# Nanobody mutations against a ChrR cupin-like protein

The target, a ChrR cupin-like domain-containing protein: MSFGLKQFEFHNPVGWRQISPGIEELTLNDDGNGRRTVLQKYAPGASTSIVHEHTYFEEVYLAEGSLTDITLNQTWQKGAYAFRHPGMKHGPYISVNGCVMFVVSTPSSN

The starting nanobody, numbered sequentially along its chain: EVQLVESGGGLVQAGGSLRLSCVASGIITDSNAMAWYRQPPGNERDWVATIYRSTLYYADSVKGRFTVSRDNAKNTLYLQMNSLEPEDTATYYCWDNDNKIWGQGTLVTVSS

Here is the predicted structure of the unmutated complex.
């Protein structure tokens, strides 16, 4: 893994890409081998499907707004953190008022 | 493969009501998150309401006036719209979140 040595950078807002209705993603770091760091932005009402098992570790920090786990009918607020192991099933989610999440994906084989 | 067809739109006076229907041509189940969106003239699509199993979610602008429901036996999603306002004028779209499919839309015009 090669790291940039700059301490802080501004991210260009034109780098956001829509990945589904109401959900945009901004890539912050991607090594091309499964190590990714992104921001995800949910507009009000944006939702996900039930996530199938994935083969990587996933960490999520809820930086702004709120996210509701529809299955549990439980809402998480700014400051919430989730660590998901490969194969873990979770969601689906809806963000009634919108949110921003910081998401890190890490390959399961180190 | 799944197609969604909206109906029930039309011209209605402010304060009136309409019921929109969205019929799916393929299999949908309670585990499908289904939603209504609307696109006012010259604007982007805005979320209106979502149903997943028995749980309902609404945008603040329609809460208390609109009701989303589903009849799985008929593969149909409904939107009951009451106390309509001119600002509700839009093309209304059905969205299947799991299959990532939009309907073609049905126009609702609310006159003052």
């Amino acid at each position: 893994m090669s790291f940039g040595l700059k301490q802080f950078e501004f991210h260009n807002p034109v780098g956001w890409r829509q990945i589904s209705p109401g959900i945009e993603e901004l890539t912050l770091n991607d090594d091309g081998n499964g190590r990714r760091t992104v921001l995800q932005k949910y507009a009000p009402g944006a939702s996900t499907s039930i996530v199938h098992e994935h083969t990587y570790f996933e960490e999520v920090y809820l930086a702004e707004g709120s996210l509701t786990d529809i299955t549990l009918n439980q809402t998480w607020q700014k400051g919430a953190y989730a660590f998901r192991h490969p194969g873990m099933k979770h969601g689906p989610y809806i963000s009634v008022n919108g949110c921003v999440m910081f998401v890190v994906s890490t390959p399961s084989s180190n | 493969e799944v197609q969604l067809v909206e109906s029930g739109g039309g011209l209605v006076q402010a304060g009136g009501s309409l019921r929109l229907s969205c019929v799916a041509s393929g299999i949908i189940t309670d585990s499908n998150a289904m939603a209504w969106y609307r696109q006012p003239p010259g604007n982007e699509r805005d979320w209106v309401a979502t149903i997943y199993r028995s749980t309902l979610y609404y945008a603040d602008s329609v809460k208390g006036r609109f009701t989303v429901s589903r009849d799985n036996a008929k593969n149909t999603l409904y939107l009951q719209m009451n106390s309509l306002e001119p600002e509700d004028t839009a093309t209304y779209y059905c969205w299947d979140n799991d299959n990532k499919i939009w309907g073609q839309g049905t126009l609702v015009t609310v006159s003052s």

The site combined a largely nonpolar patch (target Ile70, Pro92, Ile94 and Val96) with a polar stretch, Ser47 to Ser49. The binder's CDR2 covered the patch while CDR3 hydrogen-bonded to the stretch. Binder framework Trp47 lay against target Pro44, Gly45, Ile94 and Val96, and binder Trp95 and Trp102 met target Pro21.

All structures and binding effects were predictions from computer models, not measurements. Every mutation was in the binder, and each design was compared with the baseline, the best design up to that point.

## 1. Position 57

The first design had arginine in place of Tyr57, a CDR2 residue resting on target Thr68, Ile70, Ile94 and Val96. It underperformed in silico and could not be placed reliably. A flexible, charged side chain probably substituted poorly for a ring on this nonpolar surface.

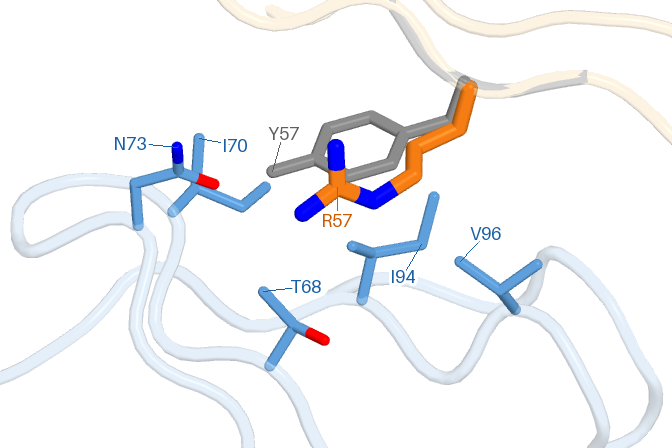
Arginine (orange) in place of Tyr57 (gray), overlaid on the baseline pose near target Thr68, Ile70, Ile94 and Val96 (blue). Only one of the repeated predictions is pictured each time, with dashes for its possible hydrogen bonds; the text counts only contacts that most of the models share.

## 2. Positions 57 and 97

Lysine in place of Tyr57 came with glutamine in place of CDR3's Asn97, which hydrogen-bonded to target Ser47, Thr48 and Ser49. The pair was predicted to be deleterious, and the pose became uncertain. Charge on the patch was again a suspect, although the longer amide could also have contributed.

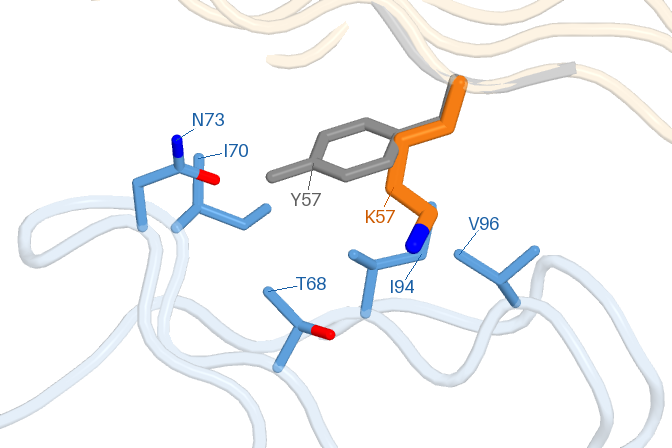
Lysine in place of Tyr57, overlaid on the baseline pose beside target Ile70, Ile94 and Val96.

## 3. Positions 52 and 57

This design had tryptophan in place of Tyr57 and asparagine in place of Tyr52, a CDR2 contact for target Ile70 and Pro92. It was inferior by the score, with no dependable binding geometry. Either losing one ring or enlarging the other might have spoiled the fit.

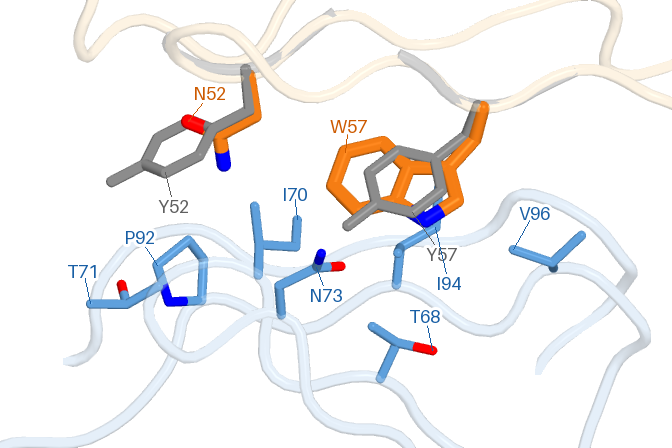
Asparagine at 52 and tryptophan at 57, overlaid on the baseline pose near target Ile70, Pro92 and Ile94.

## 4. Positions 50 and 52

Glycine in place of Thr50, which touched target Ile94 from CDR2, accompanied glutamate in place of Tyr52. The result was expected to be a weaker binder, and its orientation was unresolved. Together, the mutations plausibly removed packing and brought a charge to nonpolar residues.

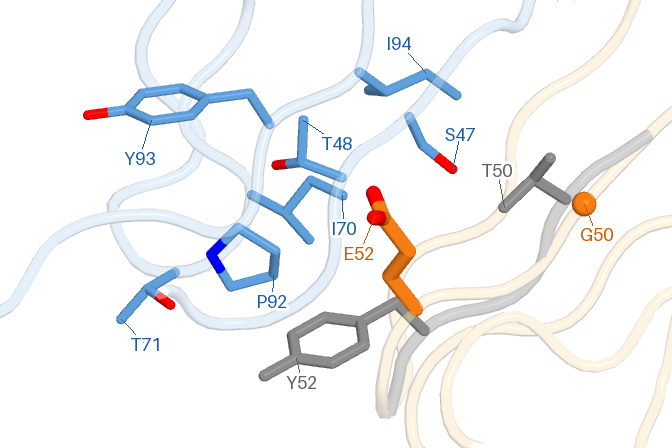
Glycine at 50 and glutamate at 52, overlaid on the baseline pose near target Ile70, Pro92 and Ile94.

## 5. Positions 52 and 95

Arginine in place of Tyr52 was paired with leucine in place of Trp95, the CDR3 ring against target Pro21. The combination was computed to be unfavorable and gave no trustworthy complex. Aromatic faces stack well on proline, so either loss could have mattered.

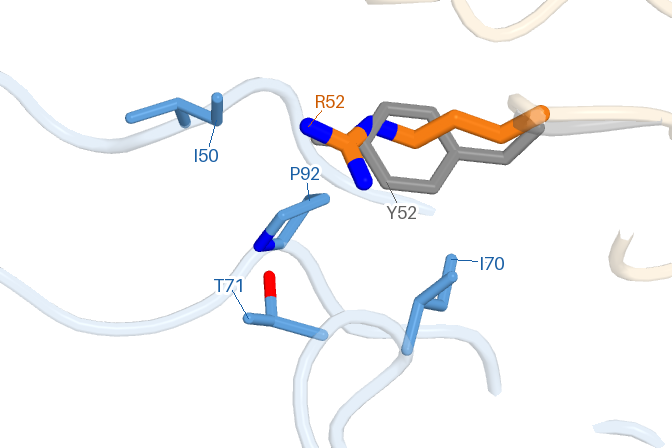
Arginine in place of Tyr52, overlaid on the baseline pose beside target Ile70, Thr71 and Pro92.

## 6. Position 56

The sole mutation was threonine in place of Leu56, a CDR2 residue without persistent target contact. This design outperformed the starting sequence in silico by a wide margin and became the baseline. Threonine made no lasting contact either, leaving the gain unexplained by contacts. An effect on the loop's shape was one possibility.

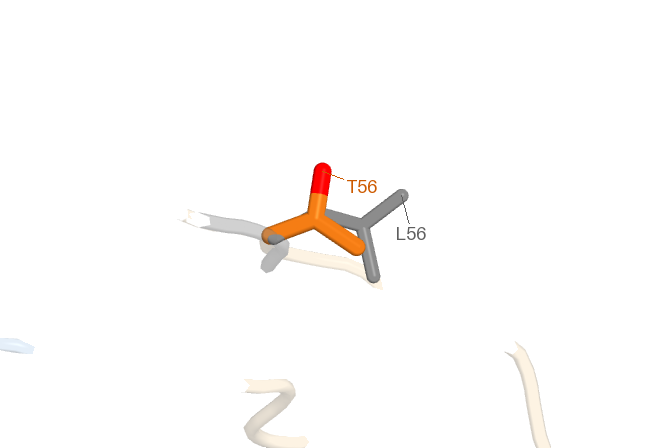
Threonine in place of Leu56, with no target residue close enough to draw.

## 7. Positions 57 and 97

Next came phenylalanine in place of Tyr57 and isoleucine in place of Asn97. In this baseline, the tyrosine also hydrogen-bonded to target Asn73, while the asparagine still engaged target Ser47 to Ser49. The design was expected to be a stronger binder, and both mutations were kept.

Phe57 retained target Ile70, Ile94 and Val96. Ile97 leaned on target Ser47 and preserved the backbone bond to Ser49, which binder Asp98 now bonded too. Nonpolar packing apparently made up for the lost hydrogen bonds, though neither mutation was tested alone.

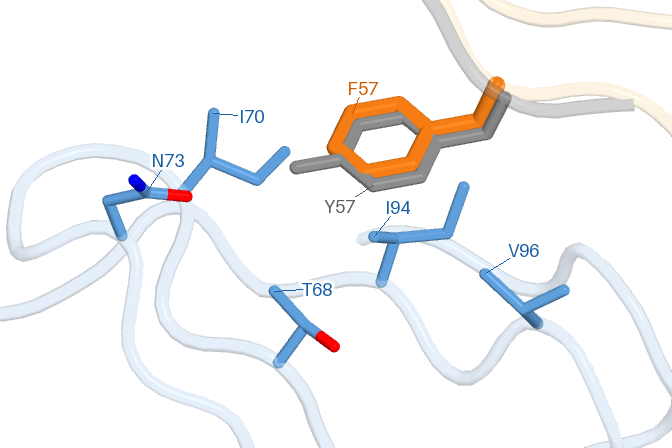
Phenylalanine in place of Tyr57, with target Thr68, Ile70, Asn73, Ile94 and Val96.

## 8. Position 50

Serine in place of Thr50 removed a methyl group from the residue touching target Ile94. The mutation was predicted to be deleterious. Serine only grazed target Gly45 and Ile94, and new hydrogen bonds from binder Tyr52 to target Ser47 and Thr48 did not compensate. The methyl probably supplied useful packing.

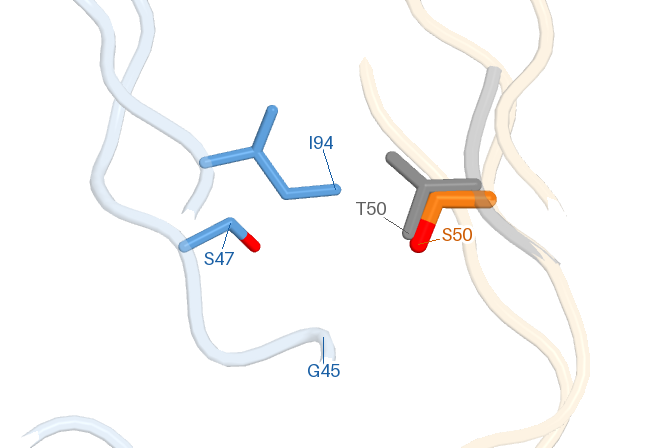
Serine in place of Thr50, with target Gly45, Ser47 and Ile94.

## 9. Positions 57 and 95

This design carried asparagine in place of Phe57 and aspartate in place of Trp95, whose rings covered the target's nonpolar patch and Pro21, respectively. It was far inferior by the score, and no reliable arrangement emerged. Small polar side chains presumably could not supply the same surface.

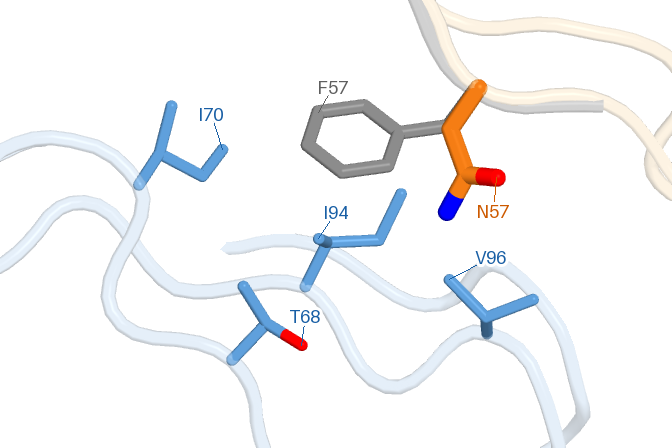
Asparagine in place of Phe57, overlaid on the baseline pose near target Ile70, Ile94 and Val96.

## 10. Positions 52 and 97

Phenylalanine in place of Tyr52, beside target Ile70 and Pro92, was combined with glutamate in place of Ile97, beside target Ser47. A much weaker binder was expected. Phe52 kept those partners and added target Ser49, while Glu97 touched Ser49 but lost Ser47 and the backbone bond. That made glutamate the likelier cause, without clearing phenylalanine.

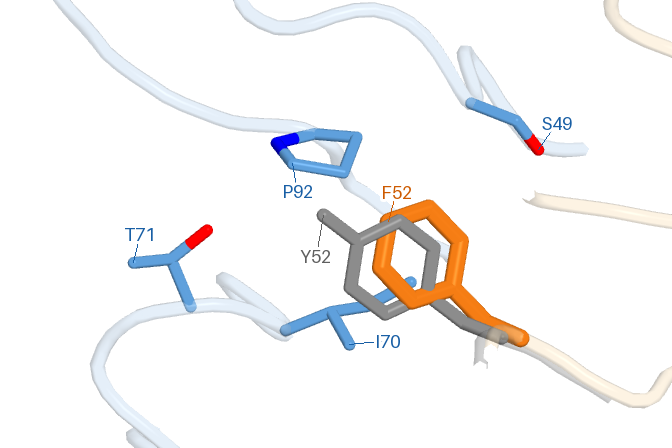
Phenylalanine in place of Tyr52, with target Ser49, Ile70, Thr71 and Pro92.

## 11. Positions 32 and 53

Aspartate in place of Asn32 (CDR1) and glycine in place of Arg53 (CDR2) altered residues with no sustained target contact. The design underperformed in silico. Neither replacement engaged the target, though binder Tyr52 gained contact with target Ser47 and backbone bonds to Thr48 and Tyr93. The contacts did not explain the decline.

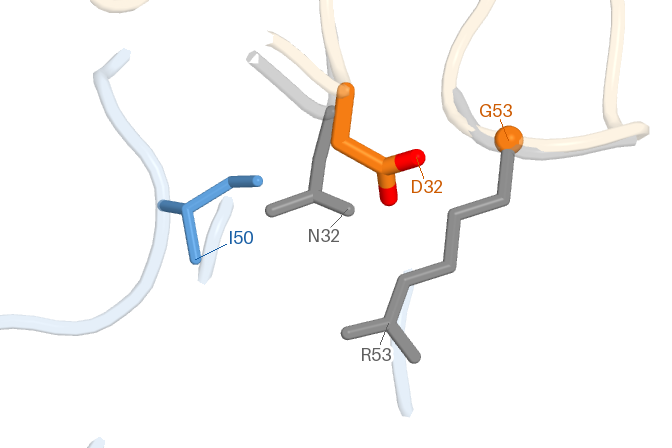
Aspartate at 32 and glycine at 53, with the target's Ile50.

## 12. Positions 33 and 55

Leucine in place of Ala33 (CDR1) and isoleucine in place of Thr55 (CDR2) also changed residues lacking regular target contact. This design was superior by the score and became the baseline. Ile55 settled against target Ile70, while Leu33 brushed target Ser47 to Ser49, Ile70 and Pro92. Wider nonpolar coverage probably helped, but the credit could not be divided.

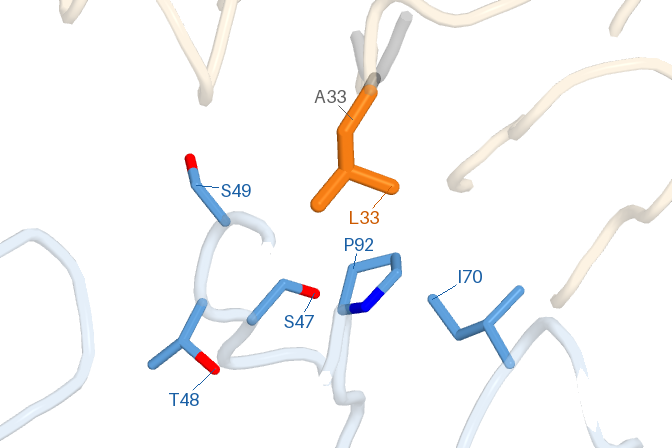
Leucine in place of Ala33, with target Ser47, Thr48, Ser49, Ile70 and Pro92.

## 13. Position 57

Valine in place of Phe57 shortened a side chain spanning target Thr68, Ile70, Ile94 and Val96. The change was computed to be unfavorable. Valine reached only Ile94, suggesting that the position needed a ring's breadth as well as nonpolar character.

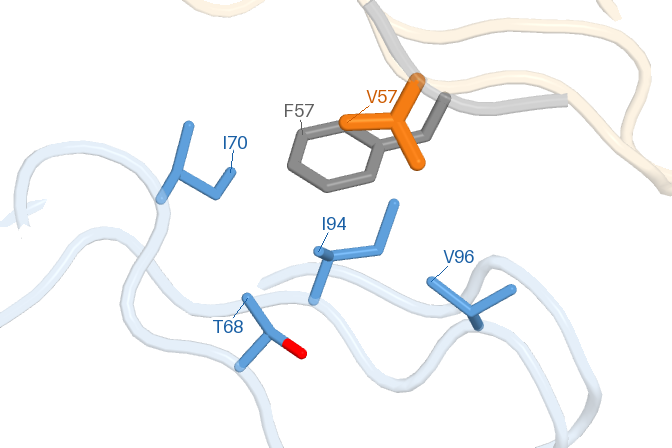
Valine in place of Phe57, with target Thr68, Ile70, Ile94 and Val96.

## 14. Position 50

Isoleucine in place of Thr50 put a larger, fully nonpolar residue at the contact with target Ile94. It was predicted to be deleterious. The Ile94 contact persisted, so the contacts offered no explanation; threonine's size or hydroxyl may have suited the space better.

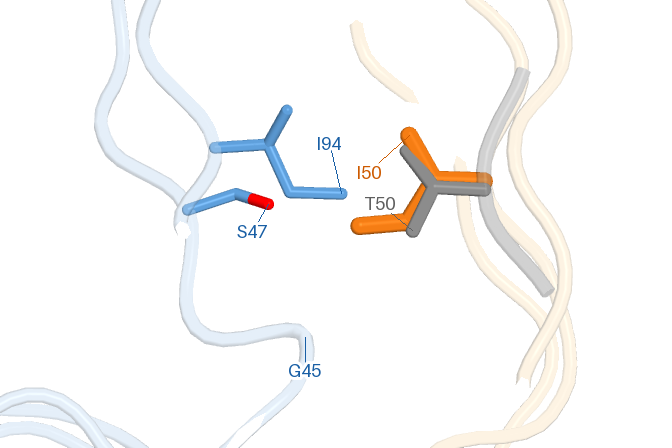
Isoleucine in place of Thr50, with target Gly45, Ser47 and Ile94.

## 15. Positions 50 and 97

Aspartate in place of Thr50, next to target Ile94, came with valine in place of Ile97, next to target Ser47. The design underperformed greatly in silico, and its placement was uncertain. Burying a carboxylate seemed costlier than trimming isoleucine, though the effects were not separated.

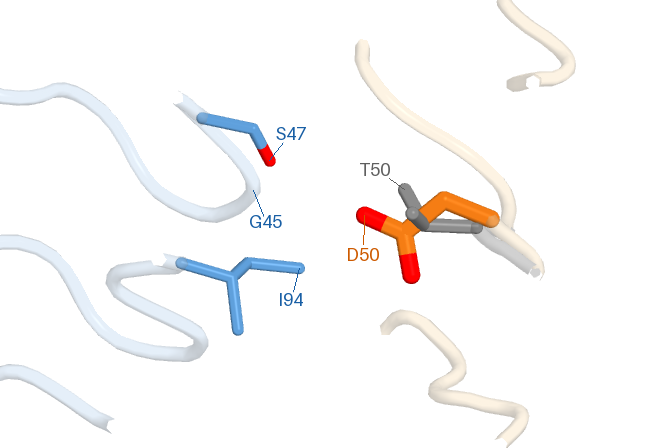
Aspartate in place of Thr50, overlaid on the baseline pose near target Gly45, Ser47 and Ile94.

## 16. Positions 50 and 98

Glutamine in place of Thr50 was joined by asparagine in place of Asp98, CDR3's hydrogen-bond partner for target Ser49. The pair was computed to be strongly unfavorable, with no convincing docked structure. Glutamine may have crowded target Ile94, and the neutral asparagine may have bonded less well to serine.

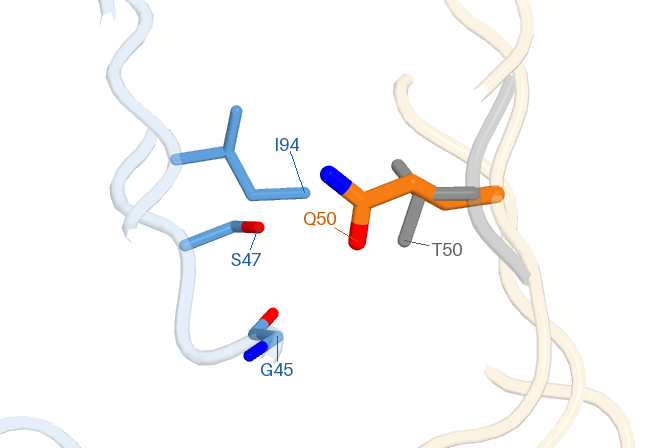
Glutamine in place of Thr50, overlaid on the baseline pose near target Gly45, Ser47 and Ile94.

## 17. Positions 56 and 97

This design had arginine in place of Thr56, which made no consistent target contact, and threonine in place of Ile97, which touched target Ser47. The pair was predicted to be roughly neutral and was not kept. Arg56 stayed clear of the target, Thr97 met target Thr48 instead, and binder Tyr37 reached target Pro21. Both positions appeared to allow some variation, unless opposing effects cancelled.

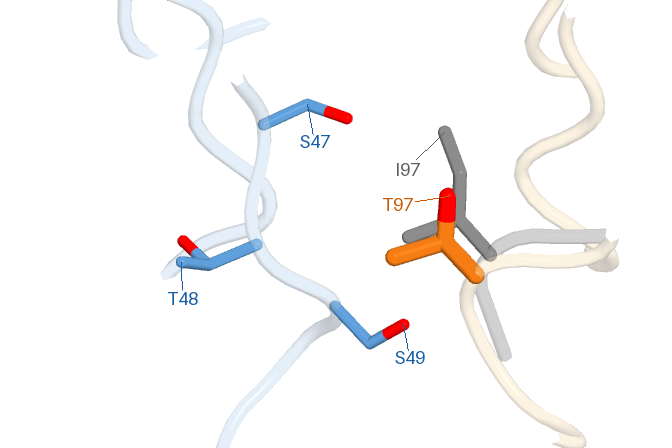
Threonine in place of Ile97, with target Ser47, Thr48 and Ser49.

## The final design and what the target favored

Design 12 was the best overall, carrying Leu33, Ile55, Thr56, Phe57 and Ile97. It had a confidently modelled interface and was expected to be a much stronger binder than the start.

Its sequence: EVQLVESGGGLVQAGGSLRLSCVASGIITDSNLMAWYRQPPGNERDWVATIYRSITFYADSVKGRFTVSRDNAKNTLYLQMNSLEPEDTATYYCWDIDNKIWGQGTLVTVSS

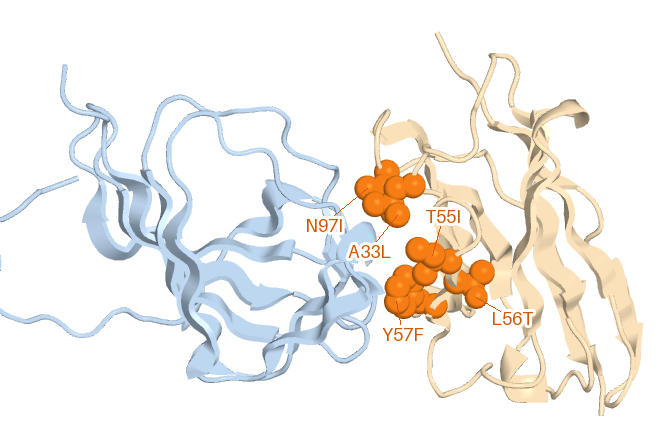
The final complex, with the target pale blue, the binder pale orange and mutated side chains as orange spheres.

The predictions favored broad nonpolar coverage of target Ile70, Pro92, Ile94 and Val96, provided by binder Phe57, Tyr52 and Trp47 and extended by the Leu33 and Ile55 pair. Binder position 50 favored threonine, with both smaller and larger replacements faring worse. Position 56 strongly favored threonine over leucine despite lacking steady contact.

Along the target's polar stretch, the favored binder residues were isoleucine at 97, with threonine a possible alternative, and Asp98 bonded to target Ser49. Binder Trp95 and Trp102 covered target Pro21, although Trp95 was only mutated in combination, and Trp47 and Trp102 were never varied.

The predictions argued against losing the rings at binder positions 52, 57 and 95, and against charge at 50, 52, 57 or 97, although much of that evidence came from paired mutations. Extra hydrogen bonds alone did not signal a better design.